# Antibody mutations at the surface of adenosylcobinamide kinase

The target is adenosylcobinamide kinase from Candidatus Borkfalkia: MLTLVIGGRSQGKIEFIRTQFGLSDAEIVSASQIDAYPSARALVHLEELVRERGGAALSALEEWLASEDRIVCCDEVGLGVVPVDRAEREYRDEVGKTLCALAARAERVYRVIAGIGQRIK

The starting antibody Fv, numbered sequentially along each chain: VH: DVQLVESGGGLVQPGGSRKLSCAASGFTFSKHRMHWVRQAPEKGLEWVAYISSSSGTTYYADTVKGRFTISRDNPKNTLFLQMTSLRSEDTAMYYCARNIYYRDGSYHGGLVWGAGTTVTVSS VL: DIQLTQSPASLAVSLGQRVTISCRASESVQMGNRIHLQWYQQKPGQPPKLLIYANTNLESGVPARFSGSGSGTDFSLNIHPVEEDDIAMYFCQQGVRYPITFGGGTKLEIK

Modelled complex:
């Protein structure tokens, strides 16, 4: 089972994951550390992995995503004013593409606003 | 059912190169992360590298980084280890290995091992 | 990297006795309620064979006289009663993070 948790920056997504799914801090790992932590139950800050690896971020998750009971957390970086910088626009586009691909695969999708999770899939 | 058969070992001079192969059967090779692990004479076991099922991710022990390259050919059910700049401390039995999972597919970290192939680096 | 220290390095016991092999990790090998600590048996001339995964789970086909225990950083493999077929090297292994690391091994002999 894949669960996707999305929302704006600082909306309480990590705390929502802890309480909704009963995870300890040890089970929650930054997505940028996926290569070193195959034992992680939840990956947070997927947007940072996308910044580091672009479209290859999804490939880096592929084997980990095949396991059961996985949770992925990512900022919705496409909100607000369109960046002037081309690299930032390309980054936002890549996060959007990655989230669409993950949402299509996920059995559950939550959006978190001000600490409140709403199931949208 | 799982069978992993390594080949390509032998005697190599320091600074030389060698490519190891592992033929896999008894499971869907293309769906599994694969590993190389080595065991030197009179020493313990040392994990060497892994490669993801799609070859999109590789990860190496610091002791071999930059000298060894893990790769795979999924249609041929074969795992490879290309070794270059070999040193005497690389002398070992080299094992191909696959992860074992809980029945629900969850990770635990256990490995099933091949028979091994010996690489001896000696002048 | 997570270091695993096994003790003893070797031991000899009589048939039917209990063996306890210790494995101590330099850091926790536990992720939430899951323990990523394995035990392997390696007979001469053979590859390692998984005995116990996730600390306490017997691999299929492994006799019930093998058991694992412990938590946090301190773990044990128990063999009781010891049989002649148990002459081997025994290794612990952590899989909580890469690099995967192994204990130095324990050689079991029968008197």
């Amino acid at each position: 089972m894949l669960t996707l948790v999305i929302g704006g920056r600082s909306q309480g997504k990590i705390e929502f994951i802890r309480t909704q799914f009963g995870l300890s801090d040890a089970e929650i790992v930054s997505a940028s550390q996926i290569d070193a932590y195959p034992s992680a139950r939840a990956l947070v800050h997927l947007e940072e992995l996308v910044r580091e690896r672009g479209g290859a971020a999804l490939s880096a998750l592929e084997e980990w995503l095949a396991s059961e009971d996985r949770i992925v957390c990512c900022d919705e970086v496409g909100l607000g004013v369109v960046p002037v910088d081309r690299a930032e626009r390309e980054y936002r586009d890549e996060v959007g593409k990655t989230l669409c691909a993950l949402a299509a695969r996920a059995e559950r999708v939550y959006r978190v606003i001000a600490g409140i999770g709403q199931r949208i899939k | 059912d799982v069978q992993l058969v390594e080949s390509g070992g032998g005697l190599v001079q320091p600074g030389g190169s060698r490519k190891l192969s592992c033929a896999a059967s008894g499971f869907t090779f293309s769906k599994h992360r694969m590993h190389w692990v080595r065991q030197a004479p009179e020493k313990g076991l040392e994990w060497v590298a892994y490669i993801s099922s799609s070859s999109g991710t590789t990860y190496y022990a610091d002791t071999v980084k930059g000298r060894f390259t893990i790769s795979r050919d999924n249609p041929k059910n074969t795992l490879f280890l290309q070794m270059t700049s070999l040193r005497s401390e690389d002398t070992a039995m080299y094992y191909c290995a696959r992860n074992i999972y809980y029945r629900d597919g969850s990770y635990h970290g256990g490995l099933v091992w091949g028979a091994g192939t010996t690489v001896t680096v000696s002048s | 990297d997570i270091q695993l220290t096994q003790s003893p390095a070797s031991l000899a016991v009589s048939l039917g006795q209990r063996v306890t092999i210790s494995c101590r990790a330099s850091e926790s090998v536990q992720m939430g309620n899951r323990i990523h600590l394995q035990w392997y048996q390696q007979k001469p001339g053979q590859p390692p064979k998984l005995l116990i995964y996730a600390n306490t789970n017997l691999e299929s086909g492994v006799p019930a006289r093998f058991s694992g225990s412990g938590s946090g950083t301190d773990f044990s493999l128990n063999i009781h009663p010891v049989e002649e077929d148990d002459i081997a090297m025994y290794f612990c292994q952590q899989g909580v993070r890469y690099p995967i690391t192994f204990g130095g091994g324990t050689k079991l002999e029968i008197k």

All structures and outcomes here come from computed predictions of the interface, not from binding measurements.

## Contacts near target Y37 and E63

What do heavy S106R and light R97P do to the starting design?

Prediction: The pair is predicted to be deleterious, so the starting design remains the baseline, the best design so far. Light R97 in CDR-L3 rests against target Y37, while heavy S106 in CDR-H3 only grazes target E68. The variant cannot be placed reliably. Proline may remove the Y37 packing or distort the loop, but neither mutation is tested alone.

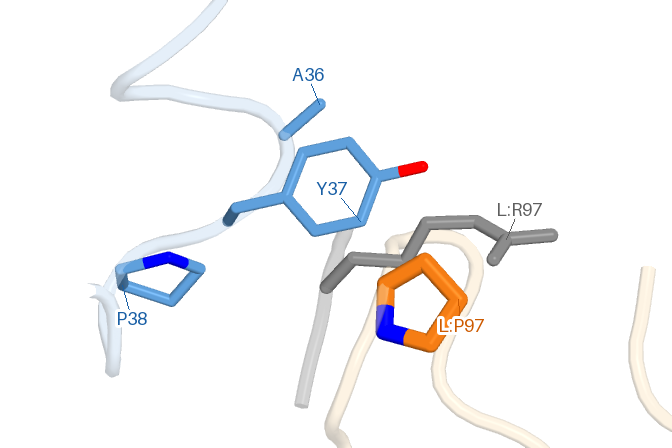
Light R97P near target A36, Y37 and P38, with the old side chain gray, the new one orange and target residues blue. Each close-up shows one of several predicted models, with close polar atoms joined by dashes; some don't hold up in repeat predictions, and the text doesn't count them.

How does CDR-H2 respond to heavy I51N and T57Y?

Prediction: This variant is predicted to be deleterious. In the baseline, heavy I51 just reaches target E63, and heavy T57 skims target D35, S59 and A60. No dependable pose emerges, perhaps because tyrosine crowds the site or asparagine unsettles the loop's base.

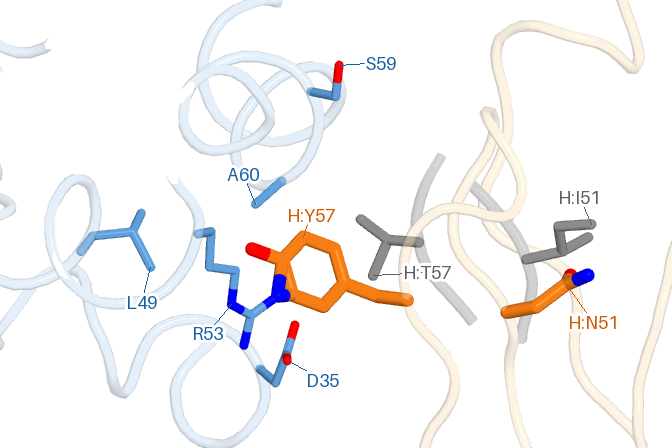
Heavy T57Y and I51N with target D35, R53, S59 and A60.

What follows from heavy S52T, N99E and S106R?

Prediction: A deleterious effect is predicted. Heavy S52 and S106 have faint contacts with target E63 and E68, respectively, and heavy N99 has no stable partner. An added glutamate could be unwelcome near this acidic surface, though the new contacts are too uncertain to tell.

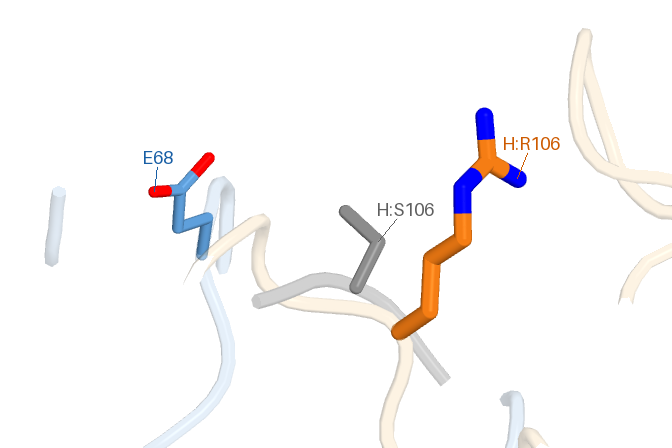
Heavy S106R beside target E68.

How do heavy I51T, Y59L and Y107D fare together?

Prediction: They are predicted to be beneficial, and all three enter the baseline. In CDR-H2, T51 gives up a marginal contact with target E63, and L59 stays against target D35 but leaves A36. In CDR-H3, D107 lies against target P38 and S39, as the tyrosine does.

Elsewhere, heavy R33 gains packing with target P38, and the backbones of heavy S53 and D104 gain hydrogen bonds to target E63 and E68, respectively. Light H36 loosens from target S39. Smaller side chains may let the heavy loops settle closer, but no single mutation can take the credit.

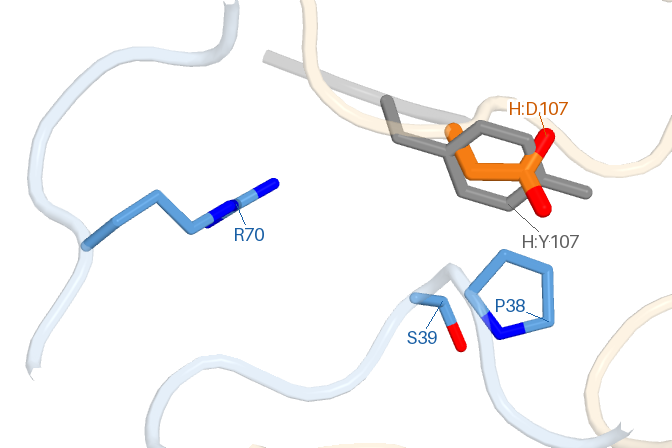
Heavy Y107D with target P38, S39 and R70.

## The target's D35–S39 stretch and S67–D69 loop

What happens with heavy G105N and light H36Q?

Prediction: The combination is predicted to be strongly deleterious. Heavy N105 keeps glycine's backbone hydrogen bond to target S67 and adds one to the backbone of target A66. Light Q36 turns a faint contact with target S39 into a hydrogen bond, while light M31 loses its packing with target A40. These contacts do not explain so large a setback, and they show that extra hydrogen bonds need not improve a design.

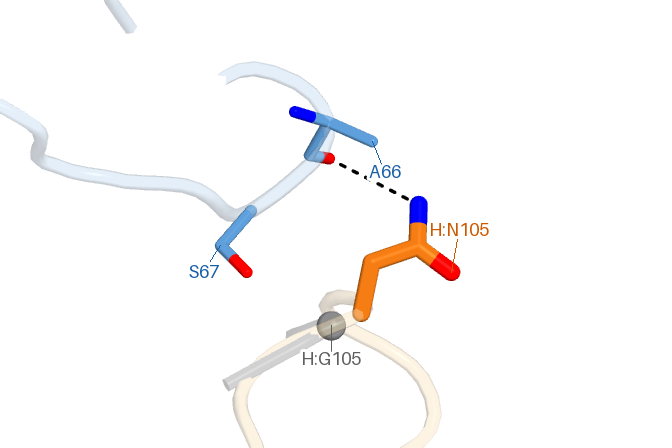
Heavy G105N beside target A66 and S67.

What is the effect of heavy Y101H with light Y98I?

Prediction: It is predicted to be strongly deleterious. Heavy Y101 hydrogen-bonds to target E63. Light Y98 pairs its backbone with that of target A36 and lies against A36 and P38. The variant has no reliable placement, possibly because the shorter histidine misses the glutamate and isoleucine lacks a flat ring to set against proline.

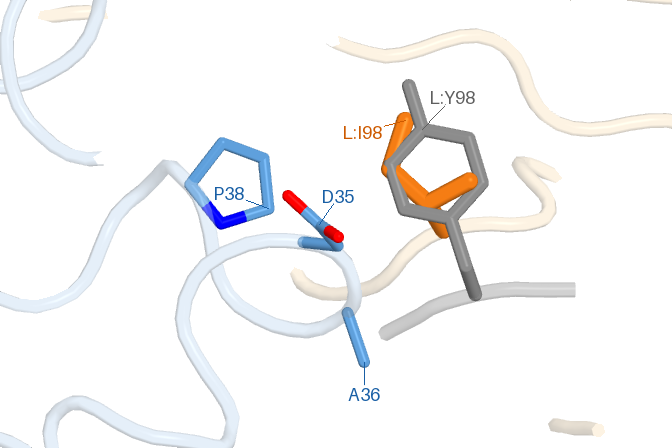
Light Y98I with target D35, A36 and P38.

Where do heavy Y50V and L59F lead?

Prediction: These CDR-H2 mutations are predicted to be strongly deleterious. Heavy Y50 hydrogen-bonds to the backbone of target D35, and heavy L59 leans on the same residue. Valine has no hydroxyl to make that bond, a plausible cause, although the unresolved pose leaves phenylalanine's role open.

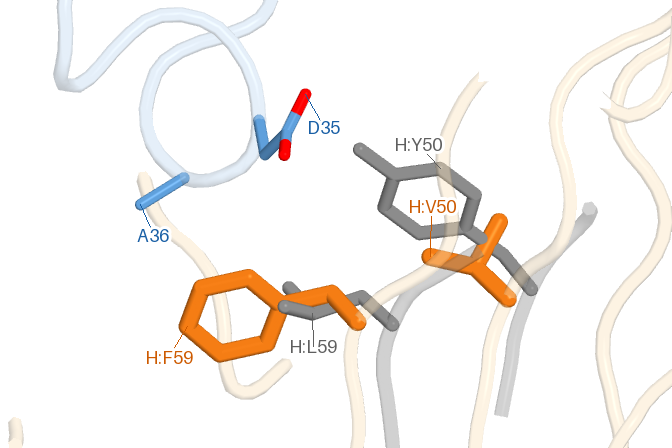
Heavy L59F and Y50V near target D35 and A36.

How does the baseline take light G32P and R97K?

Prediction: The predicted effect is strongly deleterious. Light G32 in CDR-L1 brushes target S24 and E27, and light R97 contacts target Y37. No trustworthy arrangement replaces these contacts. Proline may restrict a turn that needs glycine, and lysine keeps the charge but lacks arginine's flat guanidinium group, which suits aromatic neighbours.

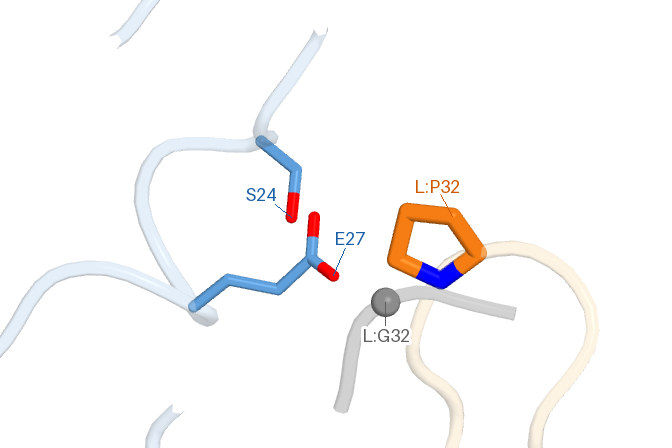
Light G32P, overlaid on the baseline pose, near target S24 and E27.

What comes of pairing heavy S106R with light Y98V?

Prediction: This pairing is predicted to be strongly deleterious. Heavy S106 now only skims target S67 and R70, whereas light Y98 sits against target A36 and P38. Valine may be too small to cover that patch, but the variant's placement is uncertain.

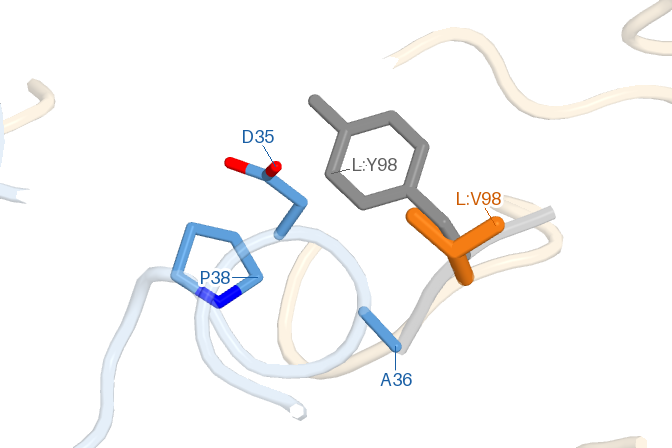
Light Y98V with target D35, A36 and P38.

What changes with heavy D104N and light Y98K?

Prediction: The variant is predicted to be deleterious. Heavy N104 removes a negative charge near target E68, yet loses the backbone hydrogen bond and packing there. Light K98 keeps its contacts with target A36 and bonds to the backbone of target D35, but no longer covers target P38.

Heavy R33 also leaves target P38, and light M31 leaves target A40. Heavy Y50 shifts its bond from the backbone of target D35 to the side chain and packs there, while heavy T57 gains a bond to it too. The gains at D35 apparently fail to offset the losses.

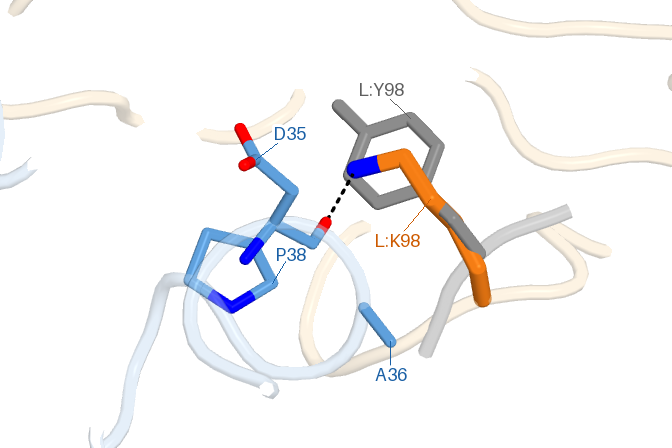
Light Y98K beside target D35, A36 and P38.

How do heavy S106W and light G32E compare with the baseline?

Prediction: Together they are predicted to be strongly deleterious. Heavy S106 has only glancing contact with target S67 and R70, as light G32 does with target S24 and E27. Without a credible pose, crowding by tryptophan and repulsion between the new glutamate and target E27 remain conjectures.

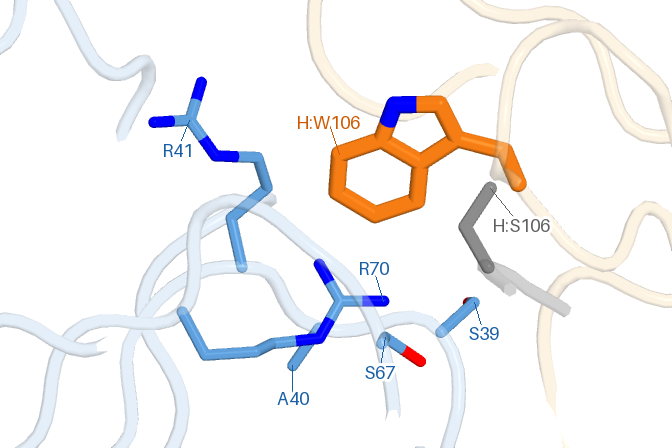
Heavy S106W, overlaid on the baseline pose, near target S39, R41, S67 and R70.

## CDR-H2 and CDR-L1

What results from heavy T57N and light H36Y?

Prediction: The pair is predicted to be beneficial, and both mutations are carried forward. Where heavy T57 simply rests on target D35, N57 hydrogen-bonds to it and to the backbone of target A60, also packing against A60. Its amide thus links two helical parts of the target. Light Y36 makes fuller contact with target S39 than histidine does, and heavy Y50 gains packing with target D35. Either the polar bridge or the larger ring could account for the gain.

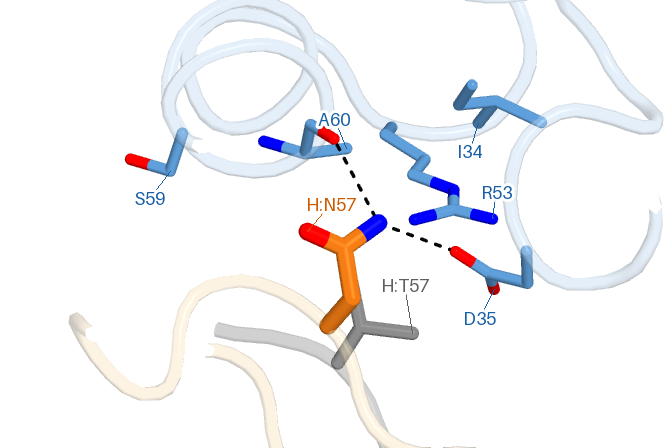
Heavy T57N among target I34, D35, R53, S59 and A60.

What do heavy S53Y, light M31L and light R97I do?

Prediction: A strongly deleterious outcome is predicted. In the baseline, the heavy S53 backbone bonds to target E63, light M31 spreads over target A26, E27, S39 and A40, and light R97 meets target Y37. The variant finds no convincing pose. Tyrosine may crowd CDR-H2, and the branched replacements may lack the reach of methionine and arginine.

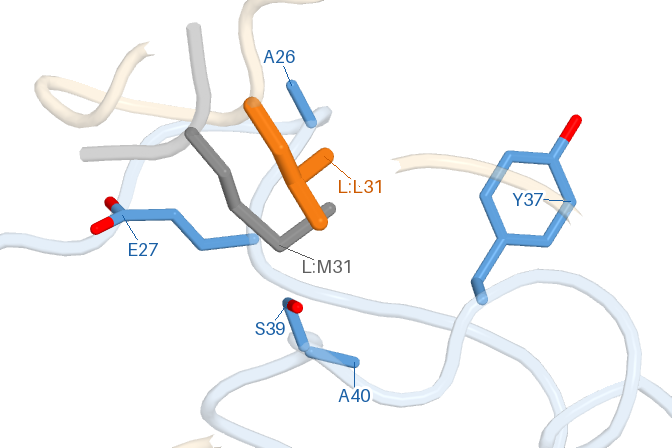
Light M31L with target A26, E27, Y37, S39 and A40.

## CDR-H3 and its neighbouring loops

How does the design respond to heavy S54K and S106R?

Prediction: This variant is predicted to be beneficial and becomes the baseline. Heavy K54, like the serine, has no lasting target contact. Heavy R106 replaces faint contacts with a salt bridge to target D69 and packing against target R41, despite their like charges. Heavy G105 loses its backbone bond to target S67.

The salt bridge may outweigh those costs, and lysine may complement the acidic surface from a distance. The earlier setbacks involving heavy S106R could therefore reflect its partner mutations or the different baselines.

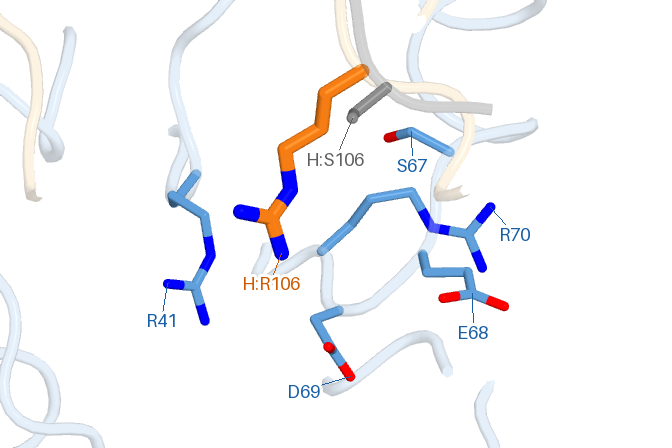
Heavy S106R with target R41, S67, E68, D69 and R70.

What is the outcome of heavy D107G with light Y36W?

Prediction: It is predicted to be strongly deleterious. Heavy D107 by now only brushes target P38 and S39, as does the glycine. Light W36 largely loses tyrosine's contact with target S39, although the light V96 backbone gains a hydrogen bond there. A poorly fitting indole or a floppier CDR-H3 may contribute, but the contacts hardly explain the size of the effect.

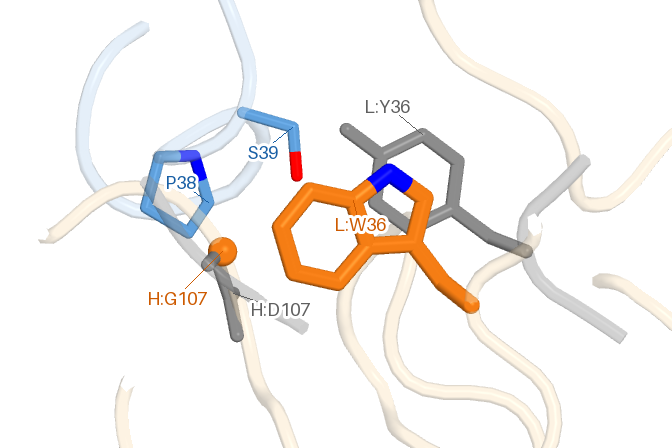
Heavy D107G and light Y36W near target P38 and S39.

How do heavy S53Y, heavy Y101N and light Y98W fare?

Prediction: The trio is predicted to be strongly deleterious. Both heavy positions supply hydrogen bonds to target E63, and light Y98 covers target A36 and P38. The new contacts cannot be assigned, but asparagine may fall short of the glutamate, and either larger side chain may fit poorly.

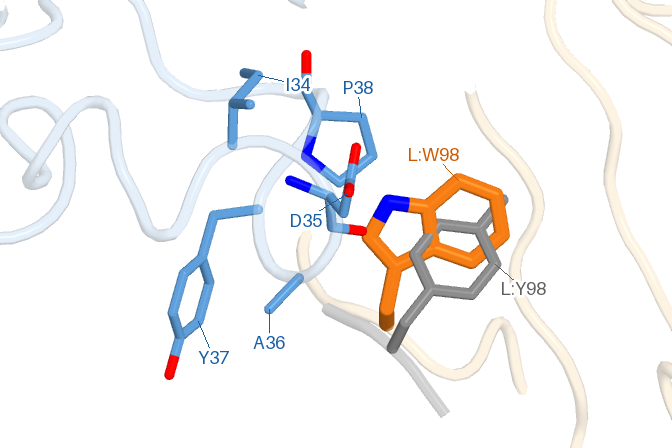
Light Y98W beside target I34, D35, A36, Y37 and P38.

What happens with heavy S52Y, heavy G105Y and light R97I?

Prediction: These mutations are predicted to be strongly deleterious, leaving the baseline unchanged. Heavy S52 nestles against target E63, heavy G105 grazes target S67, and light R97 lies on target Y37. The variant's position is unresolved. Two bulky rings in place of small residues could hold the surfaces apart, while isoleucine may forfeit the Y37 contact.

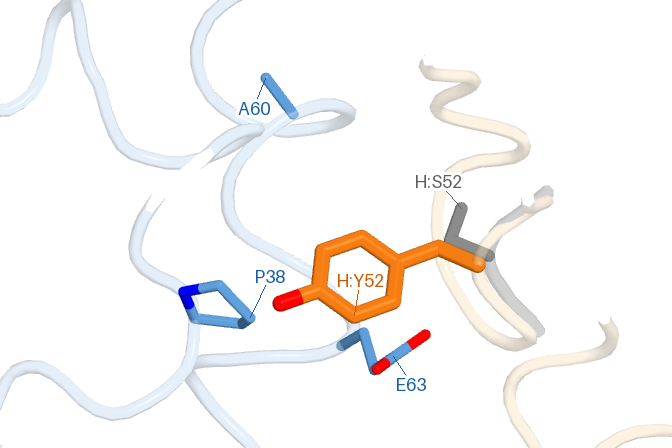
Heavy S52Y, overlaid on the baseline pose, near target P38, A60 and E63.

## The whole interface

The best design carries heavy I51T, S54K, T57N, Y59L, S106R and Y107D, plus light H36Y. It is predicted to be far better than the start, with moderate confidence in its modelled interface.

Its sequence: VH: DVQLVESGGGLVQPGGSRKLSCAASGFTFSKHRMHWVRQAPEKGLEWVAYTSSKSGNTLYADTVKGRFTISRDNPKNTLFLQMTSLRSEDTAMYYCARNIYYRDGRDHGGLVWGAGTTVTVSS VL: DIQLTQSPASLAVSLGQRVTISCRASESVQMGNRIYLQWYQQKPGQPPKLLIYANTNLESGVPARFSGSGSGTDFSLNIHPVEEDDIAMYFCQQGVRYPITFGGGTKLEIK

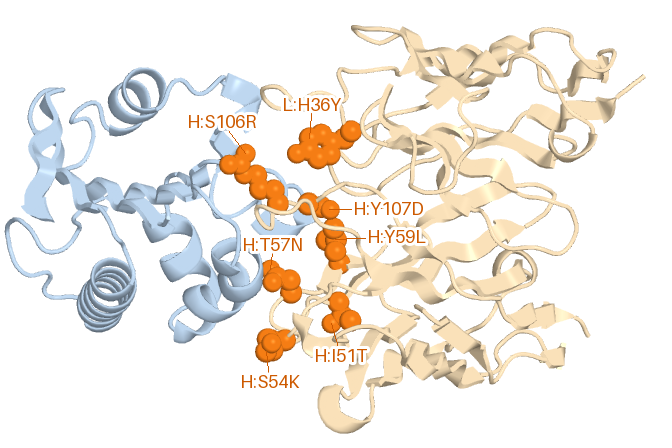
The final complex, with the target pale blue, the binder pale orange and side chains that differ from the start as orange spheres.

The predictions favor a polar network around the target's acidic residues. Target E63 takes a salt bridge from heavy R33, a hydrogen bond from heavy Y101 and close contacts from the small heavy S52 and S53. Target D35 takes hydrogen bonds from heavy Y50 and N57 and packing from heavy L59. Heavy D104 pairs backbones with target E68, and the long, positive heavy R106 reaches target D69.

On the light chain, they favor Y98 over target A36 and P38, R97 against target Y37, Y36 against target S39, and flexible M31 across target A26, E27 and S39.

They disfavor variants that replace light R97 or Y98, shorten heavy Y50 or Y101, put tyrosine at heavy 52 or 53, or give up glycine at heavy 105 or light 32. Because every variant combines mutations, these preferences for individual positions remain inferences.